The target is a DUF488 family protein from Alcaligenaceae.

Target sequence: MNVGIRRVYDPPRSAEGFRVFVDRLWPRGMRKDQLEYDLWEKEIAPTPGLRKWFGHMPARWDEFGKKYRQELEKPETQERLREIIKAAGRRNITLLYGARDAEHNHSLILADAIKRLY

Starting minibinder sequence: NNHYIQVTEDDKDWLETVAEIDEDNDDELDGYDRDQLQNMLEIVLAYIAQQQGGQEARRLLRQVRSMSKKQLKKELKKAIKELKKVLKRAAQQ

All structures and binding outcomes described here were predicted computationally, not measured.

## Trial 1: D13K/D30Y/D33E

Our model suggested that D13K/D30Y/D33E severely hindered recognition of the target relative to the baseline, the best design so far, which was and remained the starting sequence. Binder D13 had rested against target W26 and K32, and binder D30 had formed a salt bridge with target K52, while binder D33 only grazed the surface. The variant could not be placed reliably. Losing two negative charges beside target lysines may explain why, although simultaneous replacements cannot be judged separately.

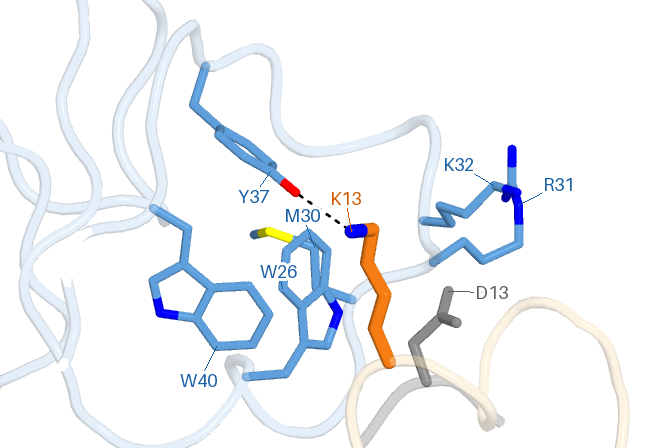
D13K, with the old side chain in gray, the new one in orange and target residues, including W26, R31 and K32, in blue. The close-ups each come from a single predicted structure, whose polar contacts are dashed; the text goes by what most predictions agree on, which may be fewer bonds.

## Trial 2: E9S/Y32E

With E9S/Y32E in place, the binder was predicted to underperform the baseline, which was retained. Binder E9 had only brushed target R31, but binder Y32 had packed against target L25. No dependable bound structure emerged, so it is only an inference that a charged glutamate made a poorer neighbour for leucine than an aromatic ring.

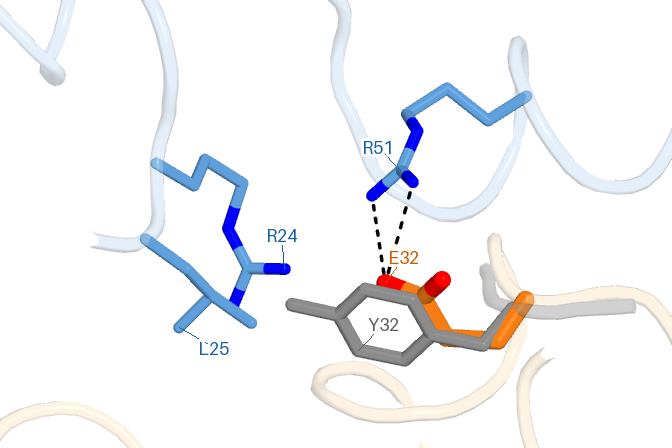
Y32E beside target R24, L25 and R51.

## Trial 3: D13L/E20P/M40R

D13L/E20P/M40R appeared highly detrimental to predicted binding and was dropped. Leucine could not supply the side-chain hydrogen bond that binder D13 had made to the backbone of target K32. Binder E20 and M40 had made little contact, but proline can disrupt a helix, and arginine put a charge near hydrophobic target L25. With no convincing model of the complex, all three remained suspects.

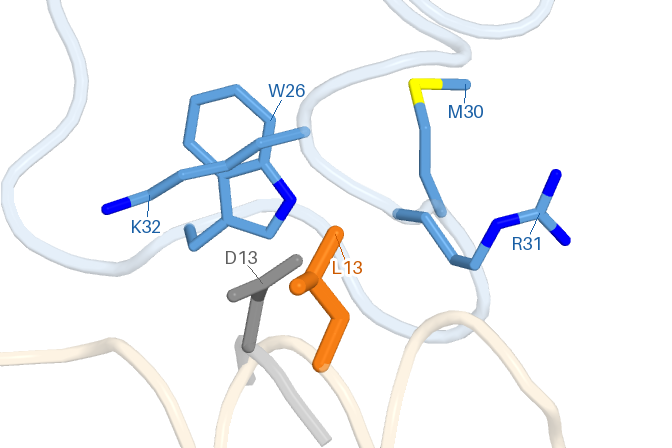
D13L laid onto the baseline pose, with target W26, M30, R31 and K32.

## Trial 4: I5D/E28I/G31W

I5D/E28I/G31W, when placed in the baseline, shifted computed binding unfavorably and was not kept. Isoleucine removed the charge through which binder E28 had paired with target R51. Binder I5 and G31 had hardly met the target, though a bulky tryptophan at 31 might have crowded target P48 and R51. The variant's placement was too uncertain to test either idea.

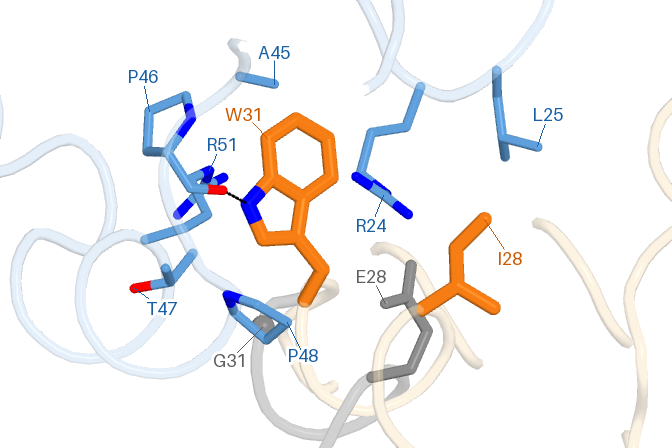
G31W and E28I with target residues including L25, P48 and R51.

## Trial 5: E20M/E28L/Y32W

If the binder took on E20M/E28L/Y32W, the model indicated, its engagement with the target would be greatly impaired, so the baseline stood. The set removed the salt bridge from binder E28 to target R51, took away an acid near target K42 and enlarged the ring beside target L25. Lost charge pairing and added bulk were both plausible causes, but the new contacts could not be established.

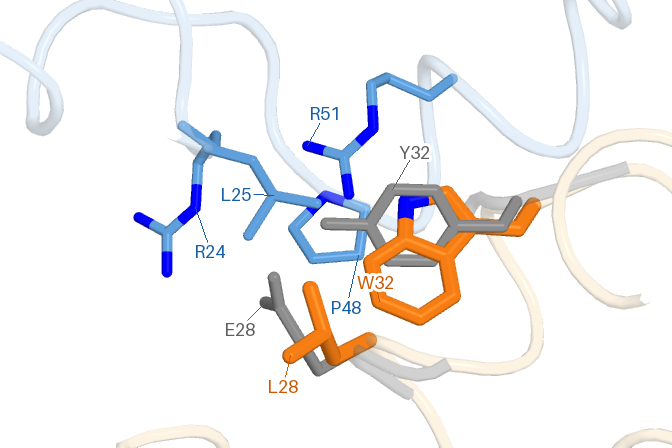
E28L and Y32W superimposed on the baseline pose, near target R24, L25, P48 and R51.

## Trial 6: D11Y/E20K

Our model suggested that D11Y/E20K strongly hindered recognition of the target, and the pair was discarded. Binder D11 had done three jobs: packing against target R28, pairing with its charge and hydrogen bonding to the backbone of target G29. A large, neutral tyrosine is ill suited to that combination, and lysine at 20 may have repelled target K42. No trustworthy binding arrangement was found.

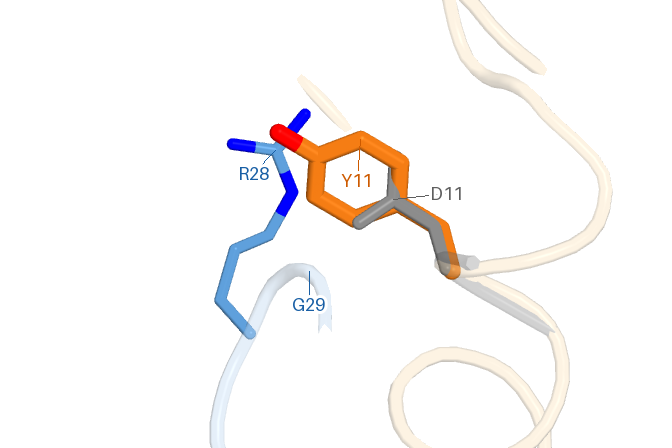
D11Y overlaid on the baseline pose, with target R28 and G29.

## Trial 7: D11E/Q36W

With D11E/Q36W in place, the binder was predicted to fall far short of the baseline, and neither replacement survived. Glutamate kept the charge at 11 but added a carbon, which could misalign the bonds to target R28 and G29. Tryptophan displaced binder Q36, a hydrogen-bond partner of target H56. The complex was not confidently resolved, and either change might have been responsible.

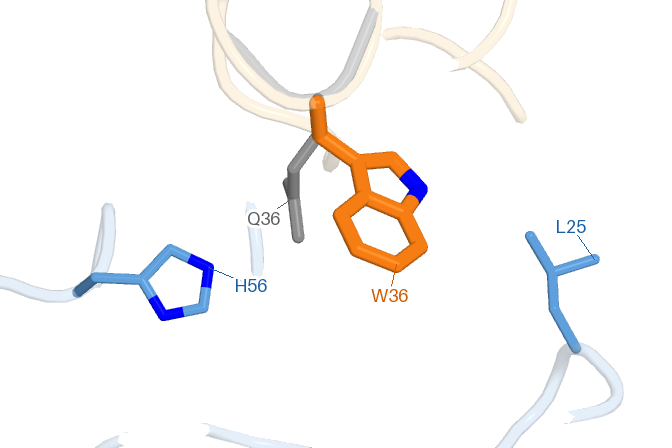
Q36W laid onto the baseline pose, beside target L25 and H56.

## Trial 8: Q36E/V64A

Q36E/V64A appeared beneficial to predicted binding, and this variant became the baseline. Binder E36 kept the hydrogen bond to target H56, packed against that residue and added a salt bridge to target R51. The same arginine also gained a hydrogen bond with the backbone of binder G31 and contact with binder Y32.

Glutamate has nearly the shape of glutamine, so it can add a complementary charge without adding bulk. That made Q36E the likelier contributor, since position 64 had no lasting target contact before or after, but neither replacement was tested alone.

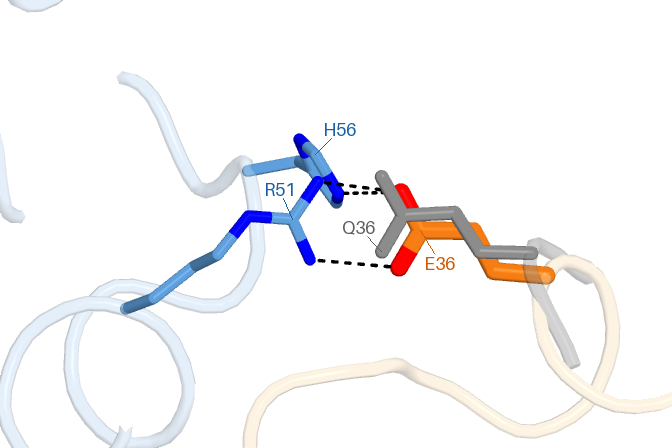
Q36E with target R51 and H56.

## Trial 9: N1H/T17S/I43V

N1H/T17S/I43V, when placed in the baseline, produced a large favorable shift in computed binding, and all three were carried forward. In the previous baseline, binder T17 had touched target L25 and hydrogen bonded to the backbone of target W26. Serine kept both interactions and also nestled against target W26 and W40, while binder V18 and I21 gained contact with target L25. Binder V43 lay against target R28 as isoleucine had, and position 1 stayed out of the interface.

Serine retains threonine's hydroxyl but lacks its methyl group, and valine is one carbon smaller than isoleucine. The trimming may have let the binder settle closer, though the gain belonged to the set as a whole.

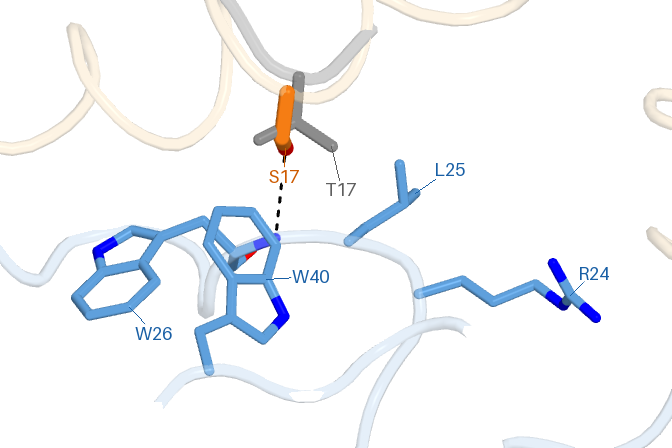
T17S among target R24, L25, W26 and W40.

## Trial 10: Q6E/W14Y

If the binder took on Q6E/W14Y, its engagement with the target was expected to be preserved, and without a gain the baseline stayed. Binder Y14 lay against target P27 and R28 just as tryptophan had, suggesting that a smaller aromatic ring sufficed. A new backbone hydrogen bond from binder E6 to target R28 and packing of binder M40 against target L25 brought no net advantage.

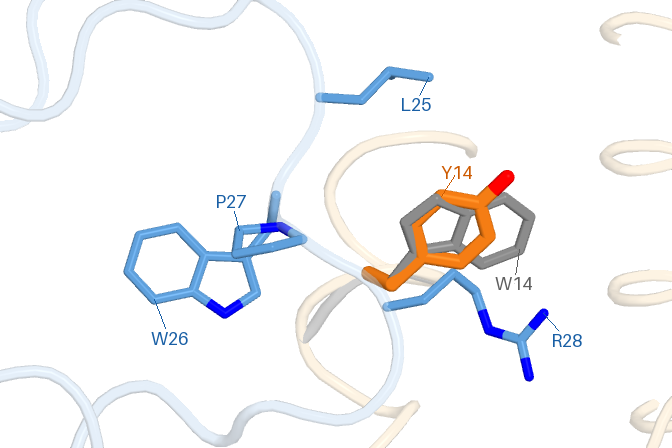
W14Y with target L25, W26, P27 and R28.

## Trial 11: W14Y/A90V

Our model suggested that W14Y/A90V did not appreciably affect recognition of the target, and the pair was not adopted. Tyrosine again covered target P27 and R28, while binder position 90 made no sustained contact. Target L25 gained binder M40 as a partner and lost binder I21, perhaps an even exchange.

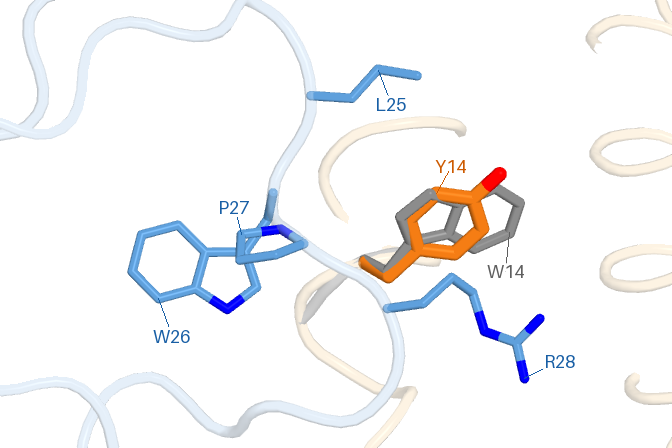
W14Y alongside the target stretch from L25 to R28.

## Trial 12: H3N/I5V/D27E

With H3N/I5V/D27E in place, the binder was predicted to match the baseline, which remained unchanged. Binder positions 3 and 5 had no persistent partner on the target, and either acid at 27 merely skimmed target P48. Modest changes outside the main contact surface presumably had little to gain or lose.

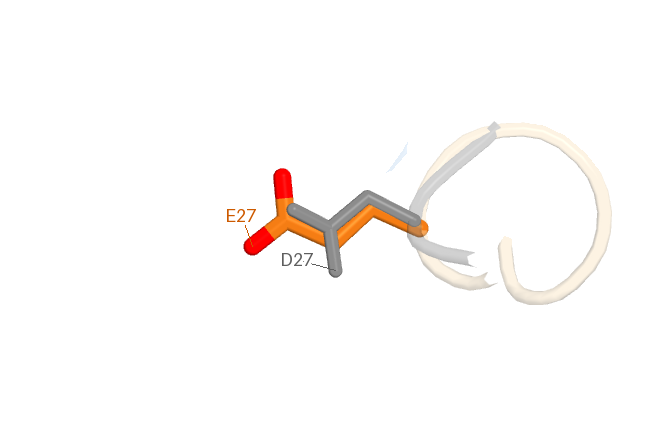
D27E, with no target residue close enough to be drawn.

## Trial 13: D27E/M40I

D27E/M40I appeared inconsequential for predicted binding and was set aside. Binder E27 lightly touched target G49 as well as P48, and isoleucine at 40, like methionine, only just reached target L25. Binder D30 regained the packing and salt bridge with target K52 seen in the starting design. Such bridges can be worth little when water competes for the charges, which may have applied here.

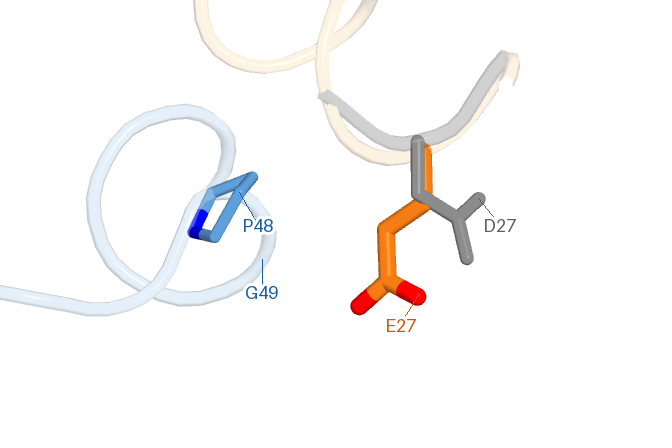
D27E near target P48 and G49.

## Trial 14: W14Y/D27E/A90V

W14Y/D27E/A90V, when placed in the baseline, left computed binding about where it was and was not retained. Binder Y14 met target W26 in addition to P27 and R28, while position 27 stayed marginal and 90 uninvolved. Target L25 picked up binder M40 and lost binder V18, so the hydrophobic packing seemed to have been redistributed without improving.

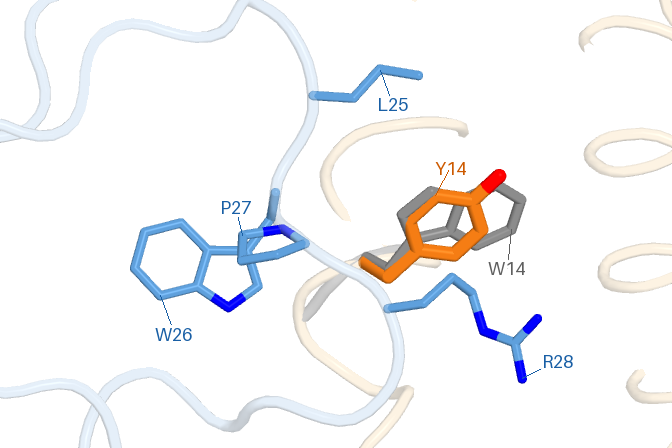
W14Y next to target L25, W26, P27 and R28.

## Trial 15: Q6E/N39D

If the binder took on Q6E/N39D, the model indicated, its engagement would be much the same, so the baseline held. Binder D39 turned a glancing contact with target R28 into a salt bridge, and E6 found no steady partner this time. Binder D11, however, stopped packing against that arginine. A second acid may have offered little to a charge that was already paired.

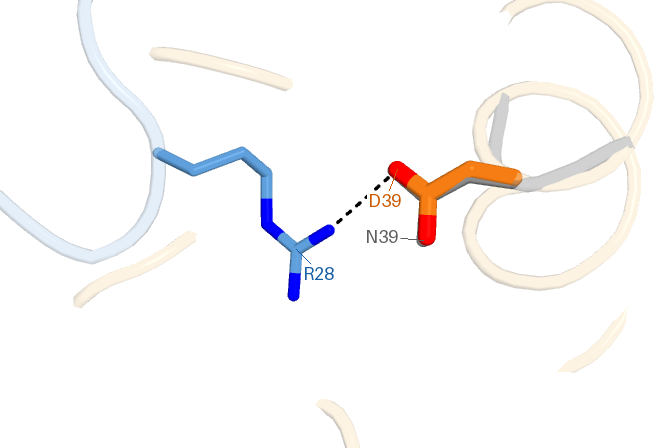
N39D with target R28.

## Trial 16: W14Y/D27E

Our model suggested that W14Y/D27E made no real difference to recognition of the target, and the baseline was kept. Tyrosine preserved the contacts with target P27 and R28, binder E27 remained on the fringe of target P48, and binder M40 again replaced V18 against target L25. The resemblance to trial 14 implied that A90V had mattered little there.

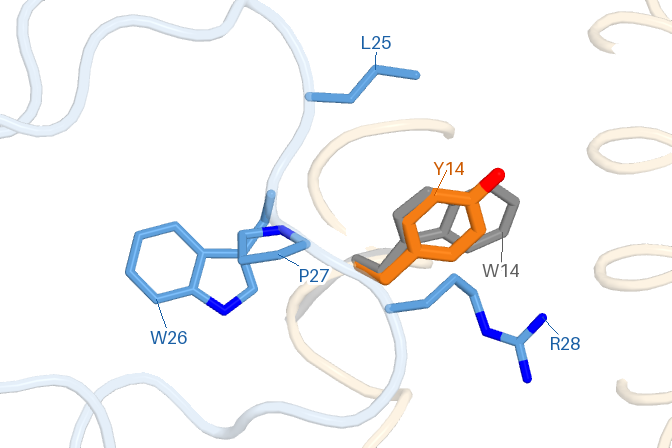
W14Y shown with target residues L25 through R28.

## Trial 17: D11T/E20R/M40W

With D11T/E20R/M40W in place, the binder was predicted to underperform the baseline by a wide margin, and the set was rejected. In the baseline, binder D11 and E20 formed salt bridges with target R28 and K42, respectively. Threonine removed the first charge, arginine reversed the second and tryptophan added bulk near target L25. Any of these could have contributed, and the model offered no reliable complex to distinguish them.

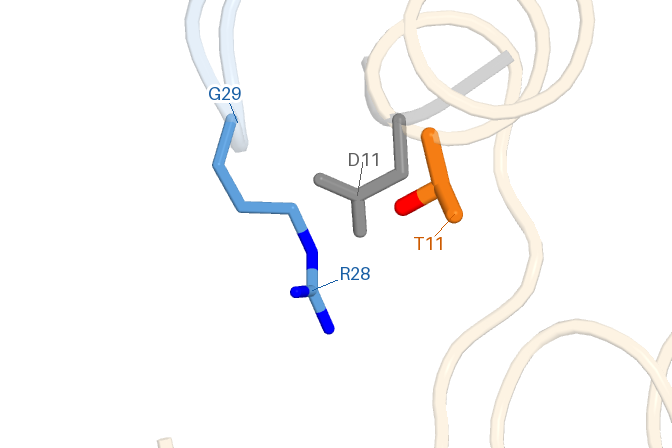
D11T beside target R28 and G29.

## What the predictions favor

The best design was that of trial 9, carrying N1H/T17S/Q36E/I43V/V64A. It had a confidently modelled interface and was predicted to bind far better than the start.

Final sequence: HNHYIQVTEDDKDWLESVAEIDEDNDDELDGYDRDELQNMLEVVLAYIAQQQGGQEARRLLRQARSMSKKQLKKELKKAIKELKKVLKRAAQQ

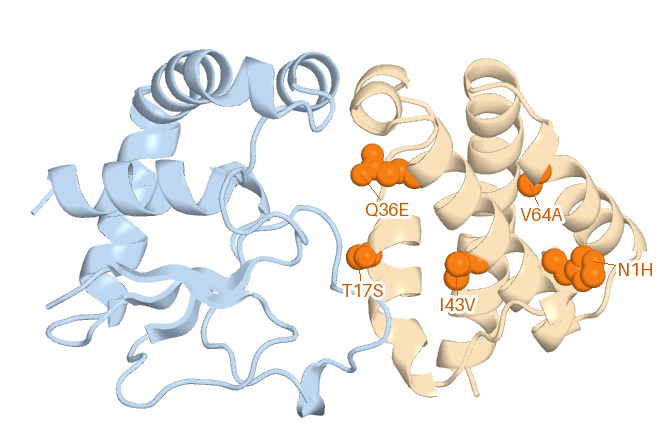
The whole final complex, with the target in pale blue, the binder in pale orange and side chains that differ from the start as orange spheres.

The predictions favor a binder that meets the target's basic residues with acids: binder D10 with target R31, D11 with R28, E20 with K42, and E36 with R51 and nearby H56. They also favor a first helix that hydrogen bonds to the backbone of the target loop, joining binder D11 to target G29, D13 to K32, S17 to W26, and the main chain of D10 to M30.

For packing, the preferred binder has a small serine at 17 against target L25, W26 and W40, and valine at 43 against target R28, although those two were only tested together. Binder position 14 accepts either tryptophan or tyrosine over target P27 and R28, and binder V18, I21 and Y32 give target L25 a hydrophobic surround.

The predictions disfavor sets of replacements that remove or reverse the acids at binder positions 11, 13 and 20, put proline in the first helix, replace Y32 with an acid, or bring tryptophan to 31, 32, 36 or 40. Peripheral replacements and extra salt bridges offer no assured gain. What the predictions favor most is complementary charge around a compact, closely fitting hydrophobic contact.